User: The target is a type II toxin-antitoxin system RelE/ParE family toxin from Endozoicomonas.

Target sequence: MGSVMSANYTVRQKAQEDVASIWLYTAGQWGEEQADRYLKKIRDKFEWLADNPRAGQRRKDIDPDIYGTPVGIHLILYDVIDEQPDIIAVIHQSSDVKNWLKAR

Starting nanobody, numbered sequentially along the chain: QVQLVETGGGLVQAGGSLRLSCATSGFILRLYESGWYRQAPGKERELVASINFLDIPEYADSVKGRFTISRDNAKNTISLEMNSLKPDDTAVYYCNIKSYLNPDDNNWGQGTQVTVSS

Every structure and outcome here is a computed prediction, untested by experiment. What does L101Y in the binder's CDR3 do?

Model: L101Y is predicted to impair binding severely. Leucine rests against A20 and S21 on a target helix, whereas the tyrosine variant has no reliable bound arrangement. The larger ring may not fit so close to the helix.

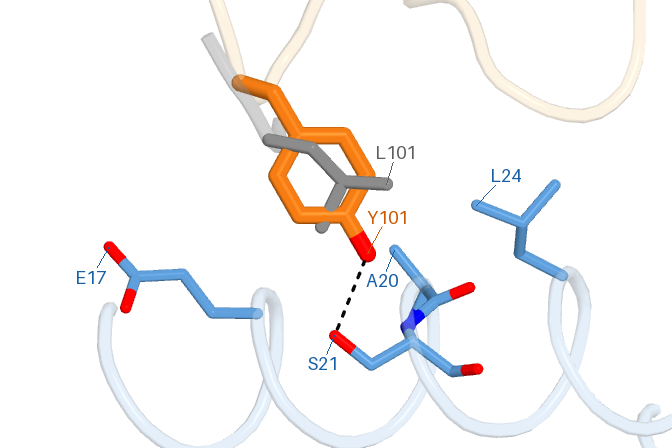
L101Y near target E17, A20, S21 and L24, with the old side chain gray, the new one orange and target residues blue. The close-ups each come from a single predicted structure, whose polar contacts are dashed; some don't hold up in repeat predictions, and the text doesn't count them.

User: What about I28W in CDR1?

Model: I28W is predicted to improve binding, and this variant becomes the incumbent. Isoleucine packs only against target W23. Tryptophan keeps that contact, reaches target L24, A27 and E32, and hydrogen bonds to E32. Its broad ring and NH donor apparently outweigh two losses elsewhere: binder D55's salt bridge to target R43, and binder I56's packing against target Y9.

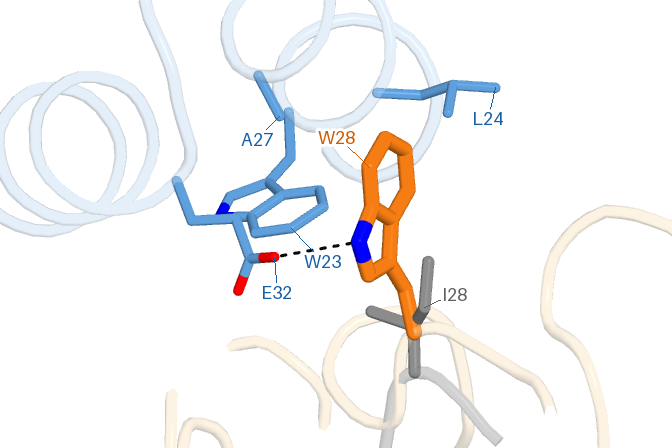
I28W beside target W23, L24, A27 and E32.

User: With W28 in place, how does S99T fare?

Model: S99T is predicted to impair binding sharply. This CDR3 serine only grazes target M1, yet with threonine the binder cannot be placed with confidence. The contacts do not explain so large an effect.

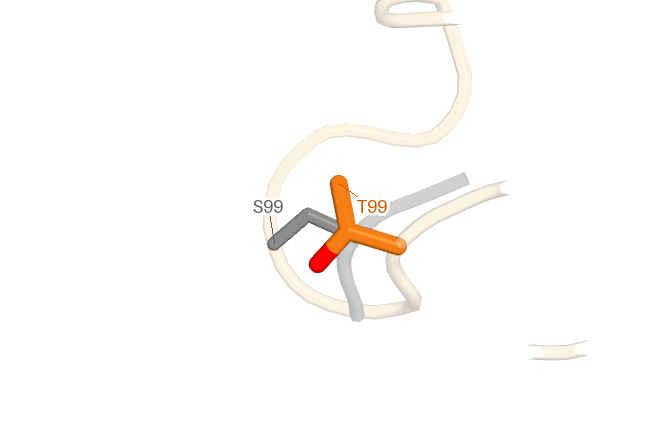
S99T, with no target residue near enough to draw.

User: And L54Y in CDR2?

Model: The prediction is that L54Y greatly impairs binding. Leucine nestles against target L39, R43 and F46, with a backbone hydrogen bond to R43. Tyrosine yields no dependable complex, perhaps because it is too long for that space.

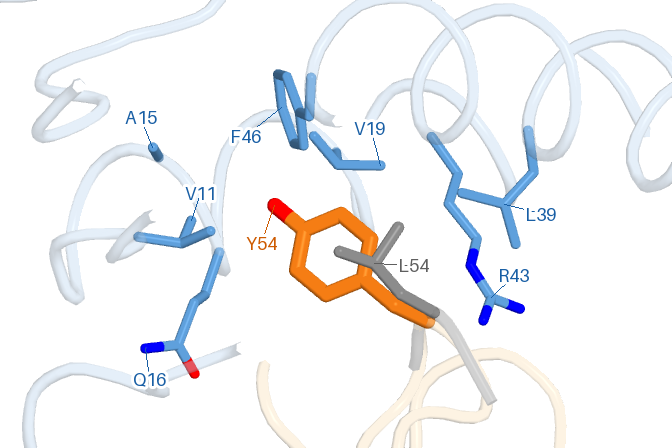
L54Y laid onto the incumbent's pose, among target V11, L39, R43 and F46.

User: What happens with R30Y in CDR1?

Model: R30Y is expected to impair binding severely. Arginine lies along target W23 and L39 and forms a salt bridge with target D36, while the variant lacks a credible docked position. Tyrosine offers packing surface but no positive charge, which may be the decisive loss.

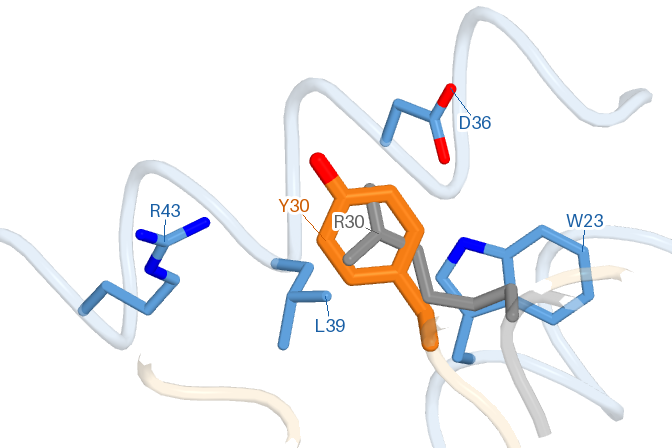
R30Y with target W23, D36, L39 and R43.

User: How does F53Y in CDR2 compare with the incumbent?

Model: Predicted binding is heavily impaired by F53Y. Phenylalanine contacts target Q16, V19 and L39, and adding a hydroxyl leaves the binder's placement uncertain. That polar tip could be crowded or stranded against a largely nonpolar patch.

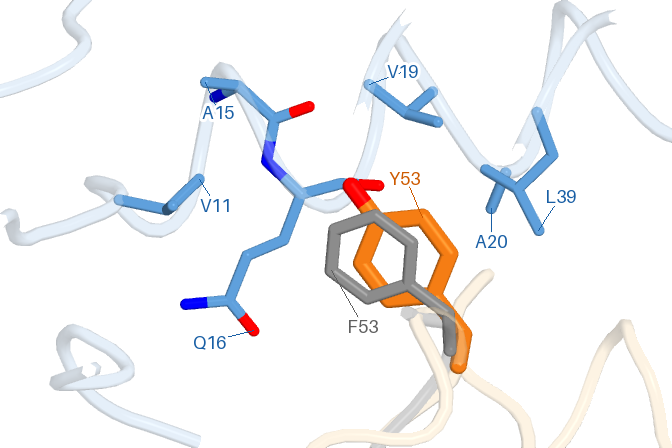
F53Y superimposed on the incumbent's pose, near target Q16, V19, A20 and L39.

User: What does I56P do in the same loop?

Model: I56P is predicted to impair binding drastically. In the incumbent, isoleucine merely brushes target S6, Y9 and R43, but the proline variant has no convincing fit. With so little contact to lose, a likelier cause is that proline's constrained backbone distorts CDR2.

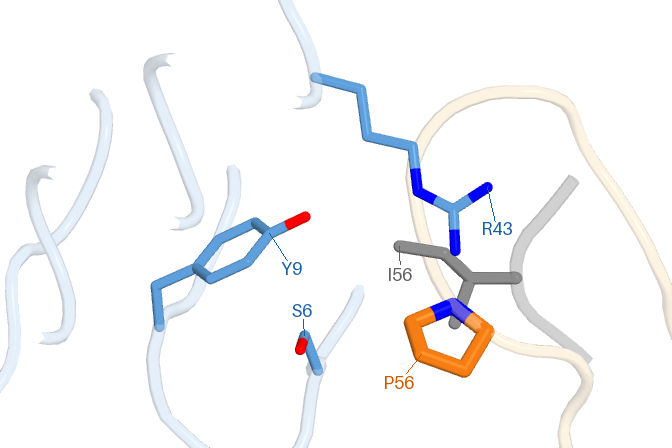
I56P laid onto the incumbent's pose, beside target S6, Y9 and R43.

User: What about R30M?

Model: R30M greatly impairs predicted binding, and no trustworthy complex emerges. Methionine is long and flexible, so it could in principle mimic arginine's packing along target W23 and L39. It cannot form the salt bridge to target D36, which again points toward charge.

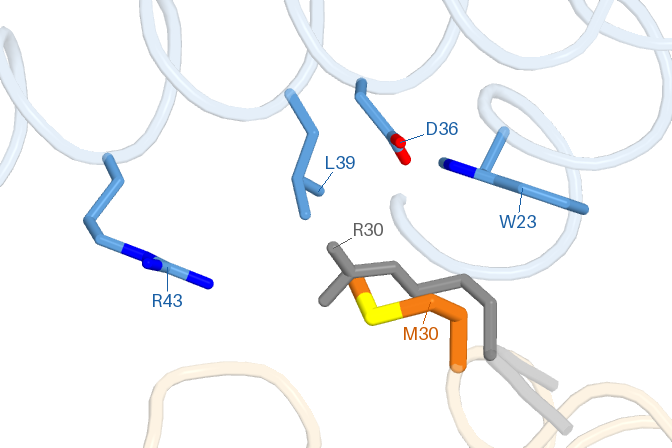
R30M near target W23, D36, L39 and R43.

User: And Y100N in CDR3?

Model: Y100N is predicted to impair binding. Tyrosine presses against target M1, Q16 and A20, whereas the shorter asparagine only skims these and E17. Binder F53 gains packing with target A20, binder L54 reaches target V11, and binder D55 regains its salt bridge to target R43, but these seem not to replace the ring's surface.

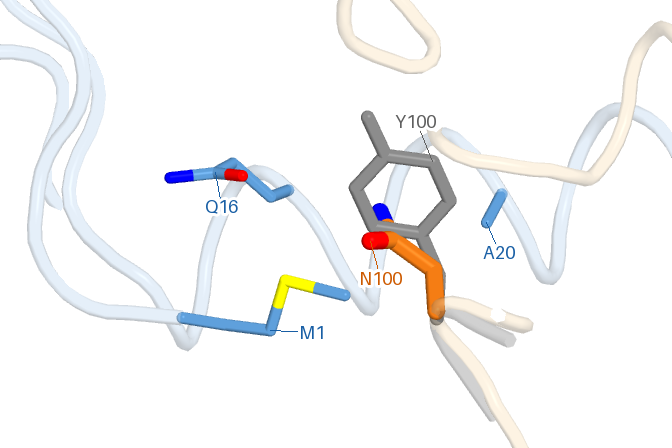
Y100N beside target M1, Q16 and A20.

User: How does L31G in CDR1 fare?

Model: Binding is predicted to be impaired by L31G. Leucine covers target A20, W23 and L24, while glycine hardly reaches W23, and binder L101 also loses its packing against target A20. The same gains appear elsewhere as with Y100N, but uncovering this hydrophobic patch probably costs more.

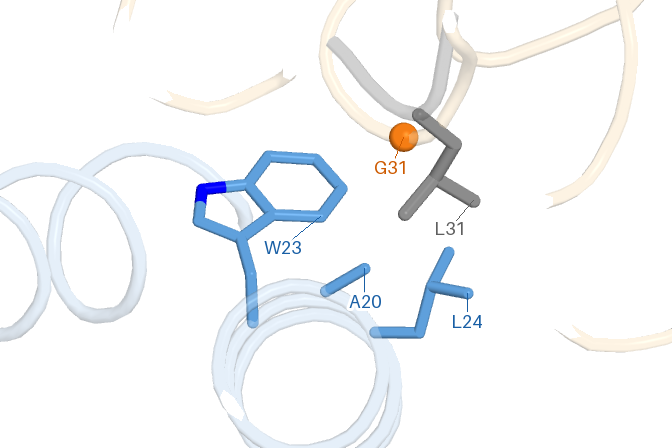
L31G with target A20, W23 and L24.

User: What is the effect of L101Q?

Model: L101Q is predicted to impair binding severely. The incumbent's leucine sits against target A20, and the glutamine variant cannot be positioned reliably. Together with L101Y, this suggests a preference for a nonpolar side chain of moderate size.

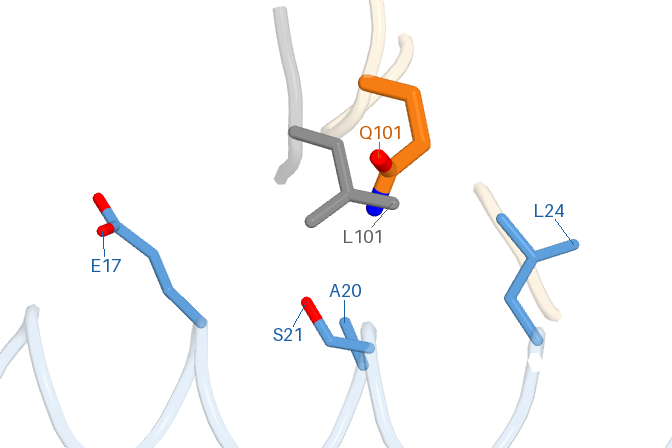
L101Q near target E17, A20, S21 and L24.

User: What about W28H?

Model: W28H is expected to impair binding. Histidine retains packing with target W23 and E32 and the hydrogen bond to E32, but gives up target L24 and A27. Target R43 also regains its salt bridge with binder D55 and loses packing with binder L54. Since the hydrogen bond survives, tryptophan's advantage plausibly lies in its wider surface.

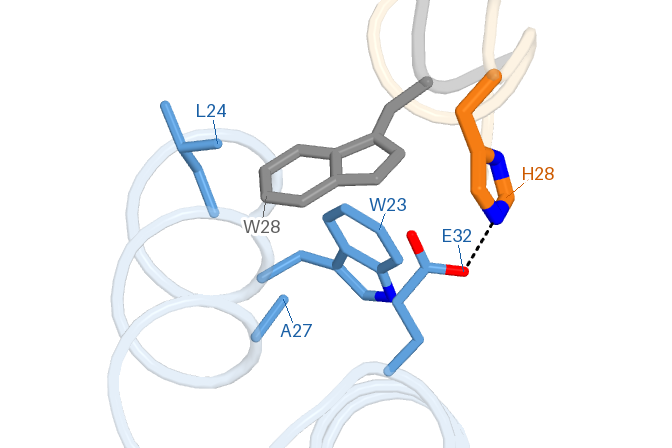
W28H beside target W23, L24, A27 and E32.

User: And L54I?

Model: L54I impairs binding in the prediction. Isoleucine keeps contact with target L39 and F46 and the backbone hydrogen bond to target R43, but no longer packs against R43. Binder W28 also loses target A27, although binder F53 and I56 pick up target A20 and Y9, respectively. Branching nearer the backbone may suit this site less well.

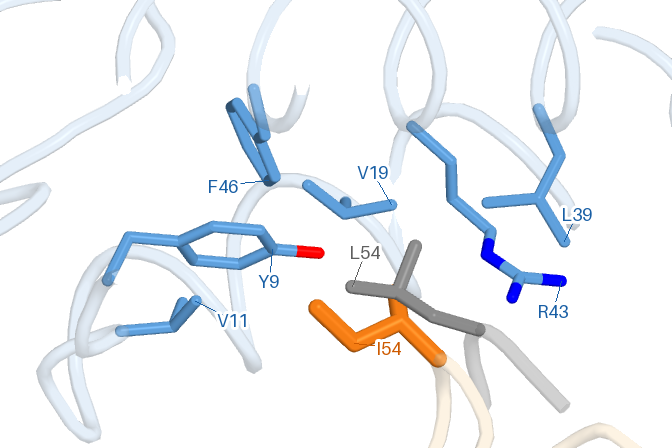
L54I among target V11, L39, R43 and F46.

User: What does I56T do?

Model: I56T is predicted to improve binding, so it joins I28W in the incumbent. Isoleucine's glancing contacts with target S6, Y9 and R43 become similarly faint ones with target M5 and S6, which does not explain the gain. A small polar residue may suit the interface rim without restricting the backbone as proline does.

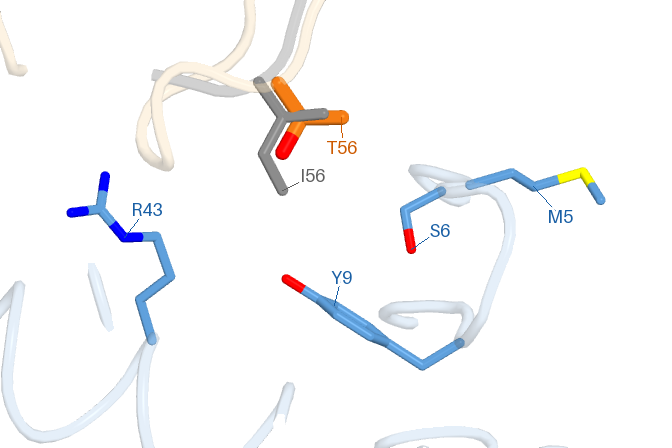
I56T near target M5, S6, Y9 and R43.

User: On that background, how does F53I fare?

Model: Predicted binding improves with F53I, and the substitution is carried forward. Isoleucine preserves contact with target Q16, V19 and L39 and adds A20. Binder Y100 gains a hydrogen bond to target Q16, binder L54 trades packing against target L39 and R43 for V11, and binder K98 loses its packing with target M1. A compact nonpolar side chain may settle against the helices better than either aromatic ring.

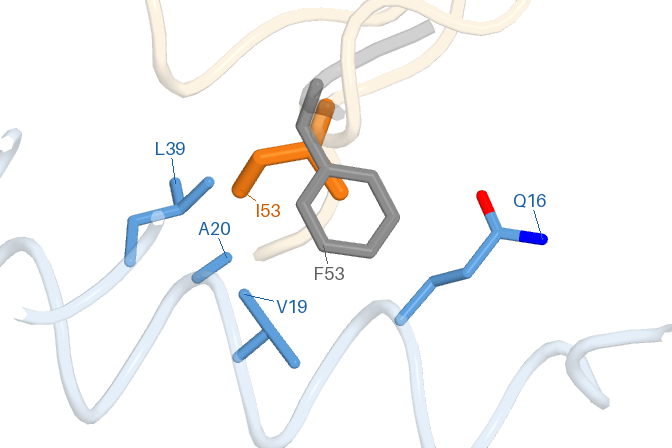
F53I with target Q16, V19, A20 and L39.

User: What happens with R30I?

Model: R30I is predicted to impair binding greatly. Arginine still packs against target W23 and L39 and pairs with target D36 in the incumbent, whereas this variant has no well-defined binding mode. Isoleucine presumably lacks both the reach and the charge.

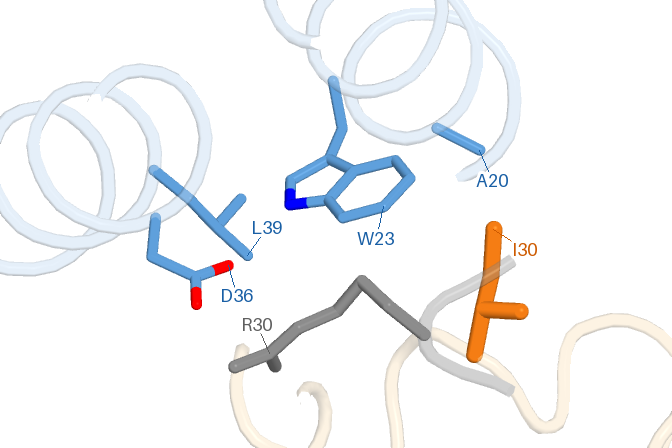
R30I beside target A20, W23, D36 and L39.

User: And R30L?

Model: R30L is also expected to impair binding severely, with no reliable placement on the target. Leucine could offer hydrophobic surface to target W23 and L39 but nothing to target D36. All the replacements tried here are uncharged, which supports a role for the salt bridge without separating charge from shape.

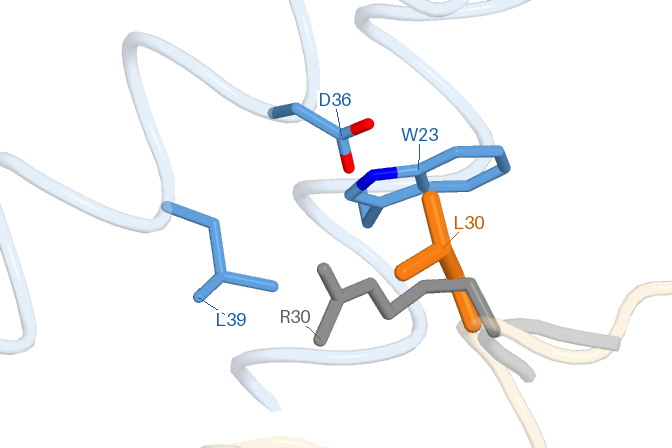
R30L overlaid on the incumbent's pose, near target W23, D36 and L39.

User: Which design is best overall?

Model: The variant carrying I28W+F53I+I56T, which is predicted to bind far better than the starting nanobody and has a confidently modelled interface.

Its sequence: QVQLVETGGGLVQAGGSLRLSCATSGFWLRLYESGWYRQAPGKERELVASINILDTPEYADSVKGRFTISRDNAKNTISLEMNSLKPDDTAVYYCNIKSYLNPDDNNWGQGTQVTVSS

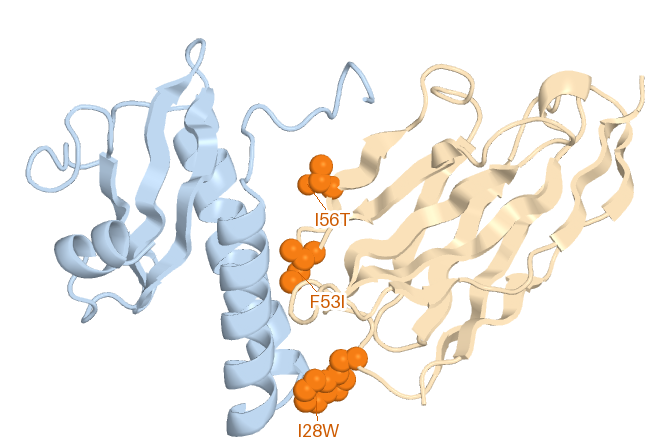
The final complex, with the target pale blue, the binder pale orange and the I28W+F53I+I56T side chains as orange spheres.

User: What does this target want from a binder?

Model: The predictions favor close hydrophobic coverage of its helices, supported by a few polar links. In CDR1, they favor a broad ring at binder W28, spanning target W23, L24 and A27 and hydrogen bonding to E32. Binder R30 supplies a long, positive side chain for target D36, and binder L31 covers target A20, W23 and L24.

In CDR2, aliphatic side chains do best in the core, with binder I53 against target Q16, V19, A20 and L39, and binder L54 against target V11 and F46, plus a backbone hydrogen bond to R43. Threonine is favored at peripheral position 56. In CDR3, binder Y100 provides a ring and a hydrogen bond for target Q16, while binder L101 lies against target A20, S21 and L24.

The predictions argue against uncharged replacements at binder position 30, tyrosine at 53, 54 or 101, glutamine at 101, proline at 56, and smaller side chains at 28, 31 or 100. Even conservative substitutions call for caution, since L54I is predicted to impair binding and S99T to do so severely.